Designing a minibinder against a Rieske iron-sulfur protein

A loop methionine, set among cysteines and histidines, is the most distinctive residue at this site on the Rieske (2Fe-2S) protein. Its greasy side chain belongs to a surface that also carries many acidic residues. Our binder is a helical protein of 91 residues.

Target sequence: MEMEIASTKDIDQGEMLGVEKNGKAIMIANINGTFHAIGSVCTHMGCDLSEGTLTGDRVQCRCHGSVFNVKTGEVVSGPAERPEPSYSLRIDGDKILADL

Starting binder: SNREERVRLYRIFMEMLNSLMRDVARYRDLLSTKERMKLENSGRYLLRTARKVRDTEDPEERREYVEKFLESHREARERLVRAVREALARR

Structure prediction before any mutation:
């Protein structure tokens, strides 16, 4: 089911925002005006990826330093071993929509 | 026992979380949308972490969740206090 998960106005370029919709914890990143979303619960020990450090298309978890690609959810560097789910987004005006 | 300790810690952490979230609601009109969203997200992760404390039998692993809860709660409280203080300074 497609639903609004955030507004583009709430996520400036280079920022991330954590939300929860339909029981899913999601981080949304604005990378040069393009939005990407992956699961926000770090697969290592459950830290909040949306409070980590976004560099380019990668987020580094603040707890133990796992790095994920925010476009695909794949692990770039451990200790995490499992990928995050990635979510396809559609922008409709200021609305960020995802099929959850 | 291990189980009794986990349940007791969970209850303490839930009281801390609920107190924080009541204060967020109390000062809602002084918070920006972004500040409210950040604090609400913090609350969700605090709940997750409190549940990890309840559900993790290994004491060493559980200690890490205890420390994470306490650090995250302190940071969320500081964010709230700073936001309210700054809003009141504009009055």
């Amino acid at each position: 089911m497609e639903m609004e998960i955030a507004s583009t106005k709430d996520i400036d370029q280079g920022e991330m925002l954590g939300v929860e919709k339909n029981g899913k914890a999601i981080m949304i990143a604005n990378i040069n005006g393009t939005f990407h979303a992956i699961g926000s619960v770090c697969t290592h020990m459950g830290c909040d990826l949306s409070e980590g450090t976004l560099t380019g298309d990668r987020v580094q978890c603040r707890c133990h330093g796992s790095v994920f690609n925010v476009k695909t959810g794949e692990v770039v560097s451990g200790p995490a071993e499992r990928p995050e789910p990635s979510y396809s987004l559609r922008i409709d005006g200021d609305k960020i929509l995802a099929d959850l | 026992s291990n189980r009794e300790e986990r349940v007791r810690l969970y209850r303490i952490f839930m009281e801390m979380l609920n107190s924080l979230m009541r204060d967020v609601a109390r000062y809602r009109d002084l918070l920006s949308t972004k500040e409210r969203m950040k604090l609400e997200n913090s609350g969700r992760y605090l709940l997750r972490t409190a549940r990890k404390v309840r559900d993790t039998e290994d004491p060493e692993e559980r200690r890490e969740y205890v420390e994470k809860f306490l650090e995250s709660h302190r940071e969320a409280r500081e964010r709230l206090v700073r936001a309210v203080r700054e809003a009141l300074a504009r009055r």

Every structure and outcome here is a computer's prediction, and none has been measured at the bench. Each trial makes one or more replacements in the incumbent, the best design so far, and is compared with it.

At the start, the binder's helix 2 runs from target D12 and E15, past L17, G18 and E20, to the loop around V41 and D48. Its helix 3 meets the methionine, M45, along with target C47, E51, R62 and H64. Replacements always refer to the binder.

Trial 1, N41E+Y65L, makes predicted binding far weaker. Binder N41, on helix 2, lies against target G18 and hydrogen bonds to D48 and S50, while Y65, on helix 3, rests on M45. The variant has no reliable docked position. A glutamate may be repelled by D48, and leucine may fit the methionine less well, but the trial cannot separate these effects.

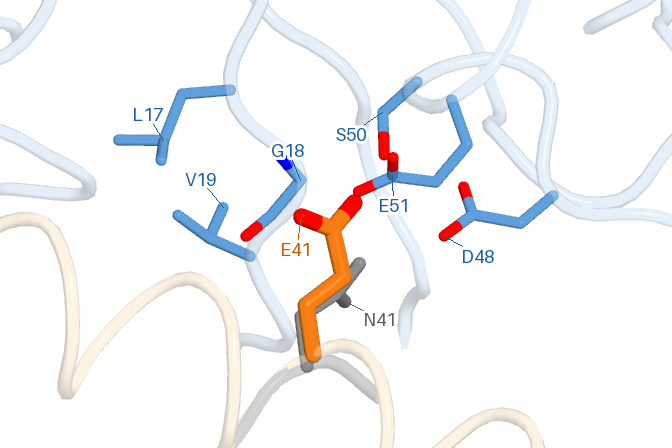
N41E laid onto the earlier design's pose near target G18, D48 and S50, with the old side chain gray, the new one orange and target residues blue. Only one of the repeated predictions is pictured each time, with dashes for its possible hydrogen bonds; a bond that most other predictions lack is treated as absent in the text.

Trial 2, K34Q+E64D, also gives a much poorer predicted binder. Binder K34, on helix 2, forms salt bridges with target D12 and E15, and binder E64, on helix 3, touches M45 and hydrogen bonds to H64. Glutamine removes a charge and aspartate shortens a reach. Either could explain why the complex is no longer modelled with confidence.

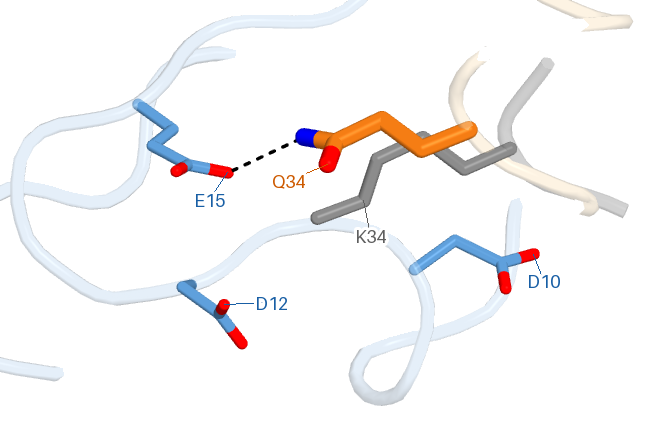
K34Q beside target D10, D12 and E15.

In trial 3, E75R is predicted to be helpful. The glutamate on helix 3 pairs with target R62. The arginine pairs with target E51 instead and lies against R62, despite their like charges. Arginines can stack their flat ends, and the nearby acid plausibly offsets the repulsion. E75R enters the incumbent.

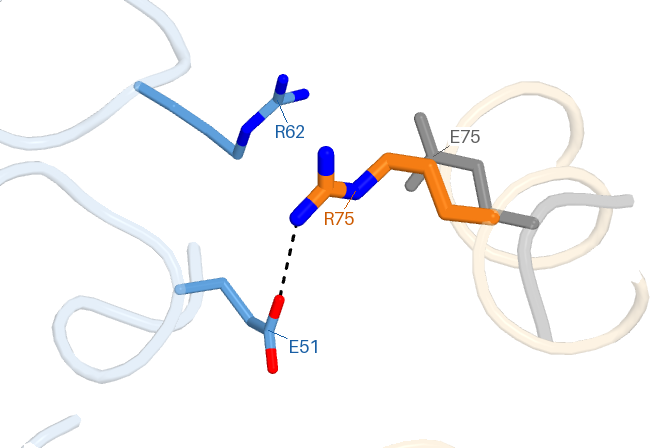
E75R with target E51 and R62.

Trial 4 tries Y45A, and predicted binding falls sharply. This helix 2 tyrosine covers target V41, C47 and D48, and hydrogen bonds to S40 and to the backbone of S40 and V41. Alanine only grazes D48. This incumbent apparently depends on the grip that the ring and hydroxyl provide.

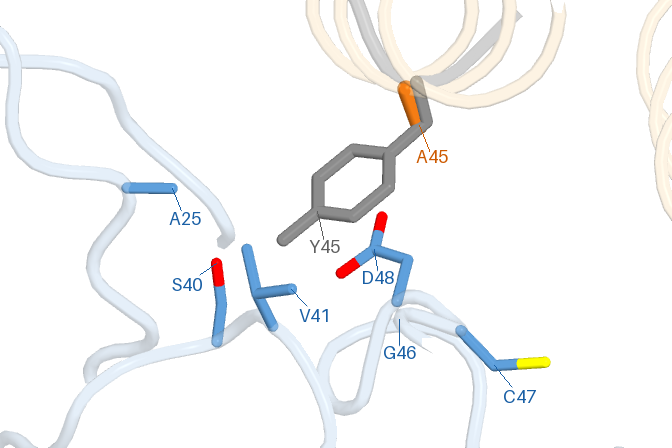
Y45A near target S40, V41, C47 and D48.

R48E, in trial 5, is predicted to be very harmful. Binder R48, on helix 2, only brushes target V41 and G46, yet the variant finds no convincing placement. Such light contact does not explain the loss. One possibility is that an acidic surface resists a switch from positive to negative charge.

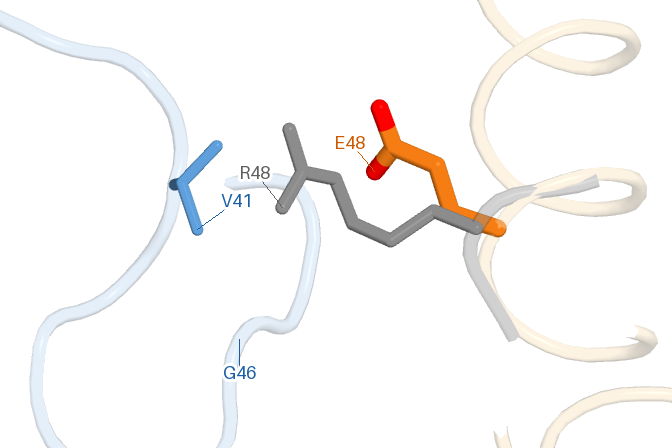
R48E near target V41 and G46.

Trial 6, P59V, leaves predicted binding about the same. Neither proline nor valine at this helix 3 position keeps in touch with the target, so the replacement is not carried forward.

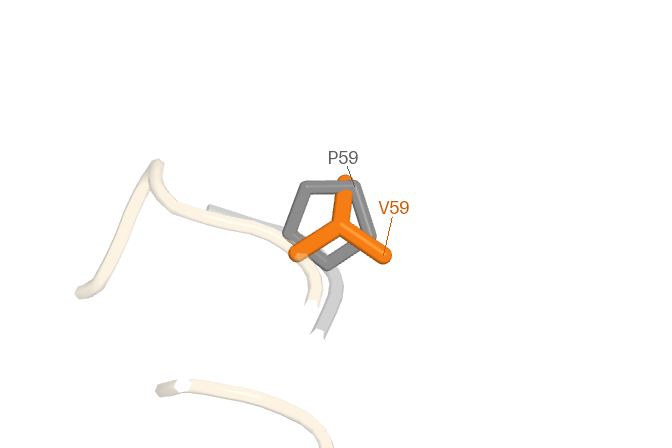
P59V, with no target residue close enough to draw.

With Y45I, trial 7 yields a far poorer predicted binder. The tyrosine's hold on the target loop from S40 to D48 gives way to an uncertain pose. Isoleucine is hydrophobic, but it branches near the backbone and has no hydroxyl, so it probably fits this loop badly.

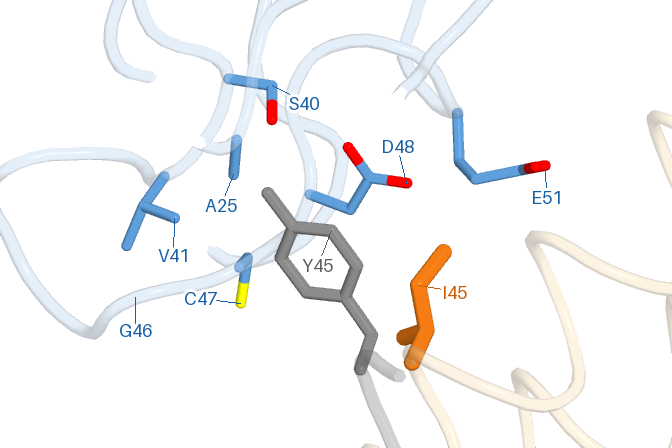
Y45I near target S40, V41, C47 and D48.

Trial 8 combines E15A+M37L, and predicted binding is stronger. Binder position 15, on helix 1, makes no lasting target contact before or after. On helix 2, M37 rests on target L17, and leucine keeps that contact while also touching D10, although binder Y45 slips off C47. Leucine against leucine is a natural hydrophobic match, but removing a negative charge could also help, so neither replacement can take the credit alone. Both join the incumbent.

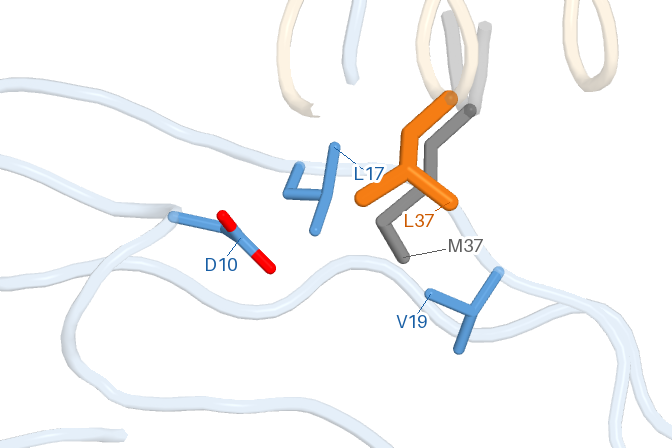
M37L with target D10, L17 and V19.

Trial 9, K68M, produces a better predicted binder. The helix 3 lysine touches target C47 and hydrogen bonds to the backbone of M45 and G46. Methionine gives up those bonds and nestles against M45, C47 and C63, while binder K34 loses a contact with D10. A flexible, uncharged side chain likely suits this sulfur-rich patch because there is no charge to strip of water. K68M is kept.

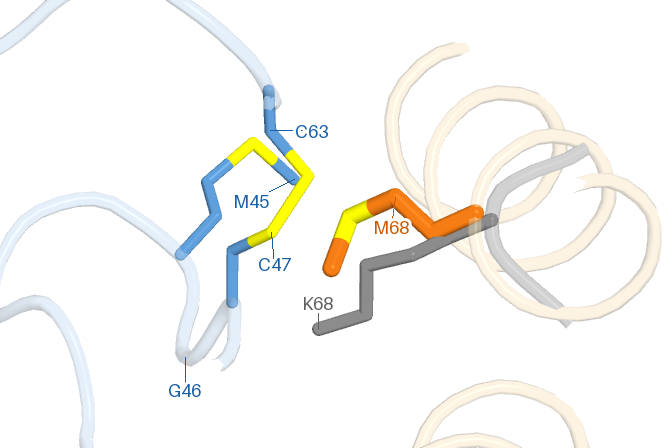
K68M among target M45, G46, C47 and C63.

In trial 10, S42Q+S72A is predicted to be harmless, with no clear gain. On helix 2, glutamine reaches target E51 where serine has no regular partner. On helix 3, alanine drops the serine's faint contact with R62. Binder R44 gains contact with V19 and a hydrogen bond to the G18 backbone, and R48 bonds to the G46 backbone, but Y45 loses its hydrogen bonds. These shifts may cancel, and the incumbent stays.

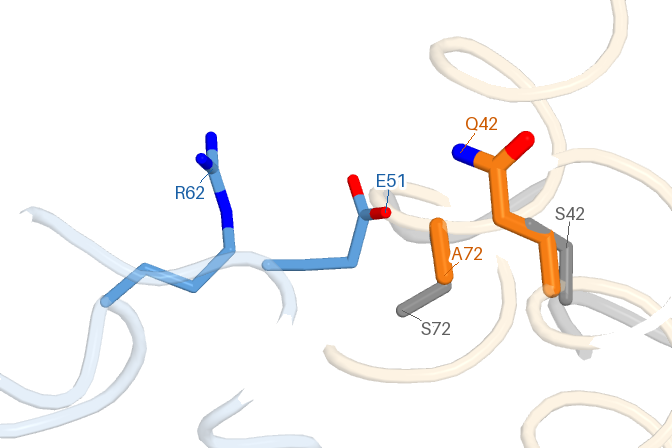
S42Q+S72A near target E51 and R62.

Trial 11, R44V, weakens predicted binding. Both side chains on helix 2 touch target E20, but only arginine offers an opposite charge, and it forms a salt bridge there in the starting design. Binder M68 also loses contact with C63. A long, positive side chain seems to serve better here.

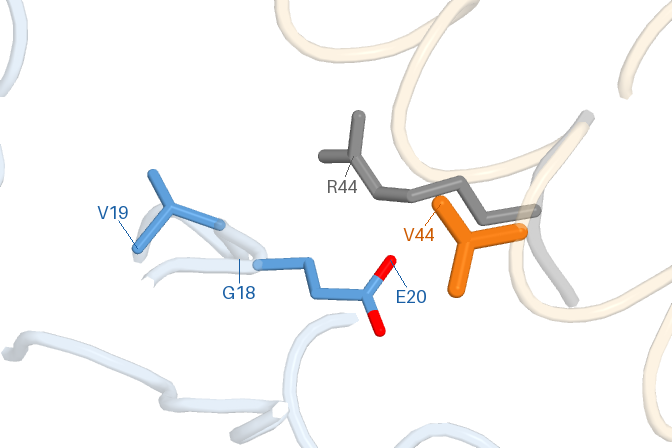
R44V beside target G18, V19 and E20.

R44E+Y45L, in trial 12, is predicted to be severely harmful. Glutamate puts a like charge next to target E20, and leucine retains only the tyrosine's contact with D48. Binder K38 and N41 pick up L17 and V19, but K34 loses its salt bridge to D12, and L37 leaves D10 and L17. Helix 2 seems to have shifted, and either replacement could be responsible.

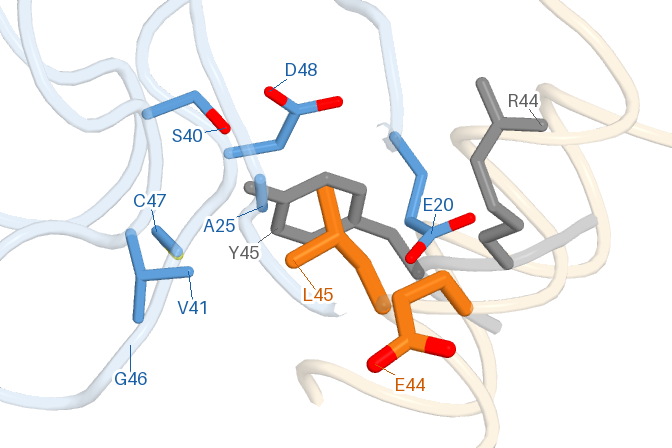
R44E+Y45L near target E20, S40, V41, C47 and D48.

Trial 13, S42Q+A87G, makes little difference to predicted binding. Glutamine again touches target E51, while position 87, on helix 3, has no stable target contact as alanine or glycine. Neither replacement is retained.

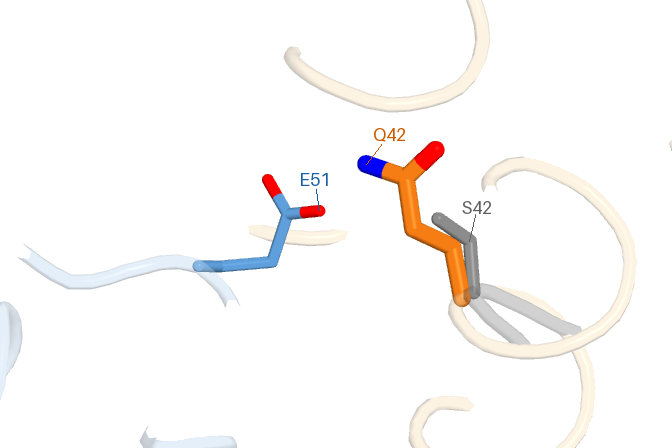
S42Q beside target E51.

Trial 14 tests S42Q alone, and predicted binding is again essentially unchanged. The glutamine still reaches target E51, so an added contact need not improve a design. That acid already has binder R75 and R79 as partners, and may have little more to offer.

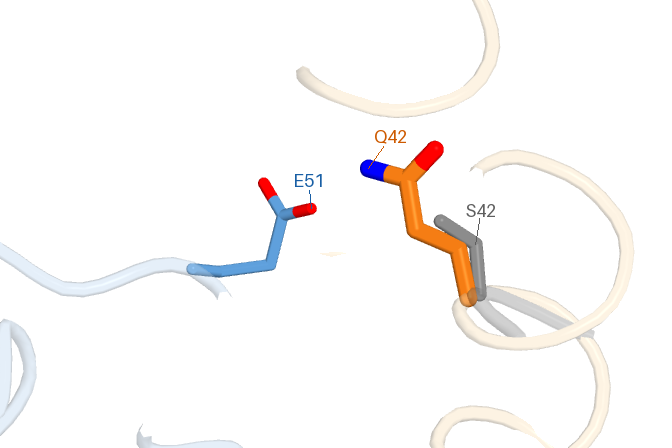
S42Q as a single replacement, next to target E51.

In trial 15, Y45A+E71D is predicted to be harmless. Alanine keeps only the tyrosine's contact with target D48, and binder M68 comes away from M45. On helix 3, aspartate makes a salt bridge with target R62, which the glutamate only skims. That bridge might compensate for the missing ring, but the pair cannot establish this. The incumbent is unchanged.

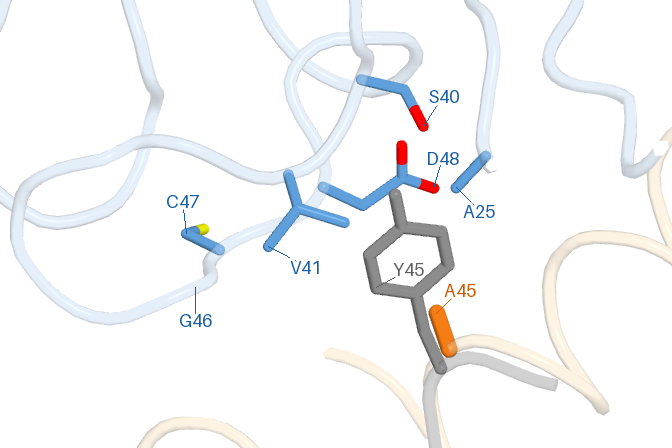
Y45A near target S40, V41, C47 and D48.

Trial 16, Y45A alone, is about as good a predicted binder as the incumbent. Alanine again touches only target D48, so E71D is not needed to make up for it. The same replacement is very damaging in trial 4, but the incumbent has since acquired E15A+M37L and K68M. Perhaps these make it less dependent on the tyrosine: a replacement's effect can depend on its background. With no gain, Y45 stays.

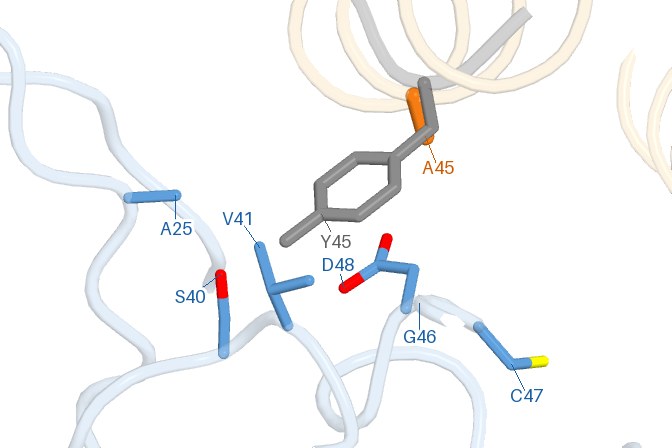
Y45A as a single replacement, facing target S40, V41, C47 and D48.

Trial 17, Y45K, makes predicted binding much weaker. Lysine, like alanine, keeps only the contact with target D48, and forms no salt bridge with it, while binder K34 regains D10. The contacts do not explain the difference from alanine. Possibly a larger side chain that fits poorly costs more than a small one that leaves the space empty.

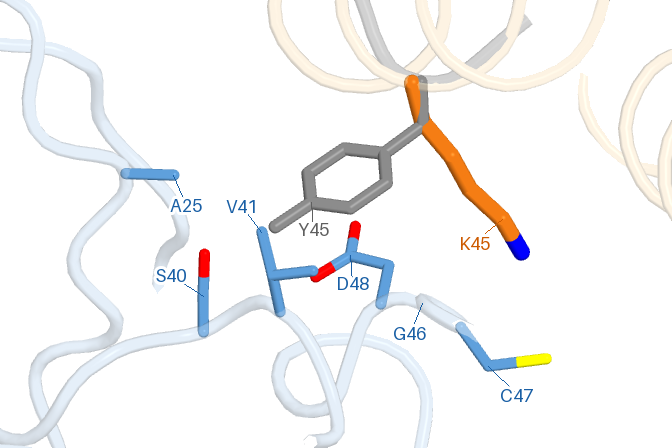
Y45K near target S40, V41, C47 and D48.

The best design overall comes from trial 9 and carries E15A+M37L+K68M+E75R. It is a far better predicted binder than the starting design, and its interface is modelled with confidence.

Final binder: SNREERVRLYRIFMAMLNSLMRDVARYRDLLSTKERLKLENSGRYLLRTARKVRDTEDPEERREYVEMFLESHRRARERLVRAVREALARR

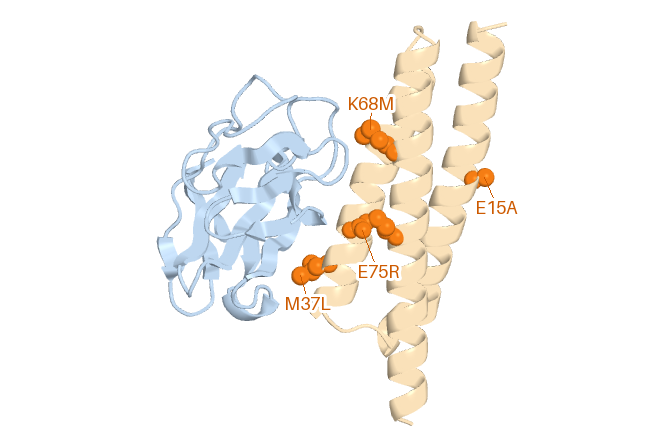
The whole final complex, with the target pale blue, the binder pale orange and side chains that differ from the start as orange spheres.

The predictions favor a binder that covers the target's hydrophobic spots and meets its acids with positive charge. On helix 3, they favor methionine at 68 against target M45, C47 and C63, and arginine at 75, joining binder R79 at target E51. On helix 2, they favor arginine at 44 near target E20 and at 48 near V41. Leucine at 37 on target L17 belongs here too, though it is tested only with E15A. Binder K34, N41, E64 and Y65 are worth preserving, with the caution that they are replaced only in pairs.

At binder position 45, tyrosine is the safest predicted choice for the target loop from S40 to D48, and alanine is tolerated only in the improved background. The predictions argue against isoleucine or lysine there, and against valine at 44. Above all, they discourage new acids on the contact face of helix 2: every variant with glutamate at 41, 44 or 48 is a far poorer predicted binder, although only R48E is tested alone.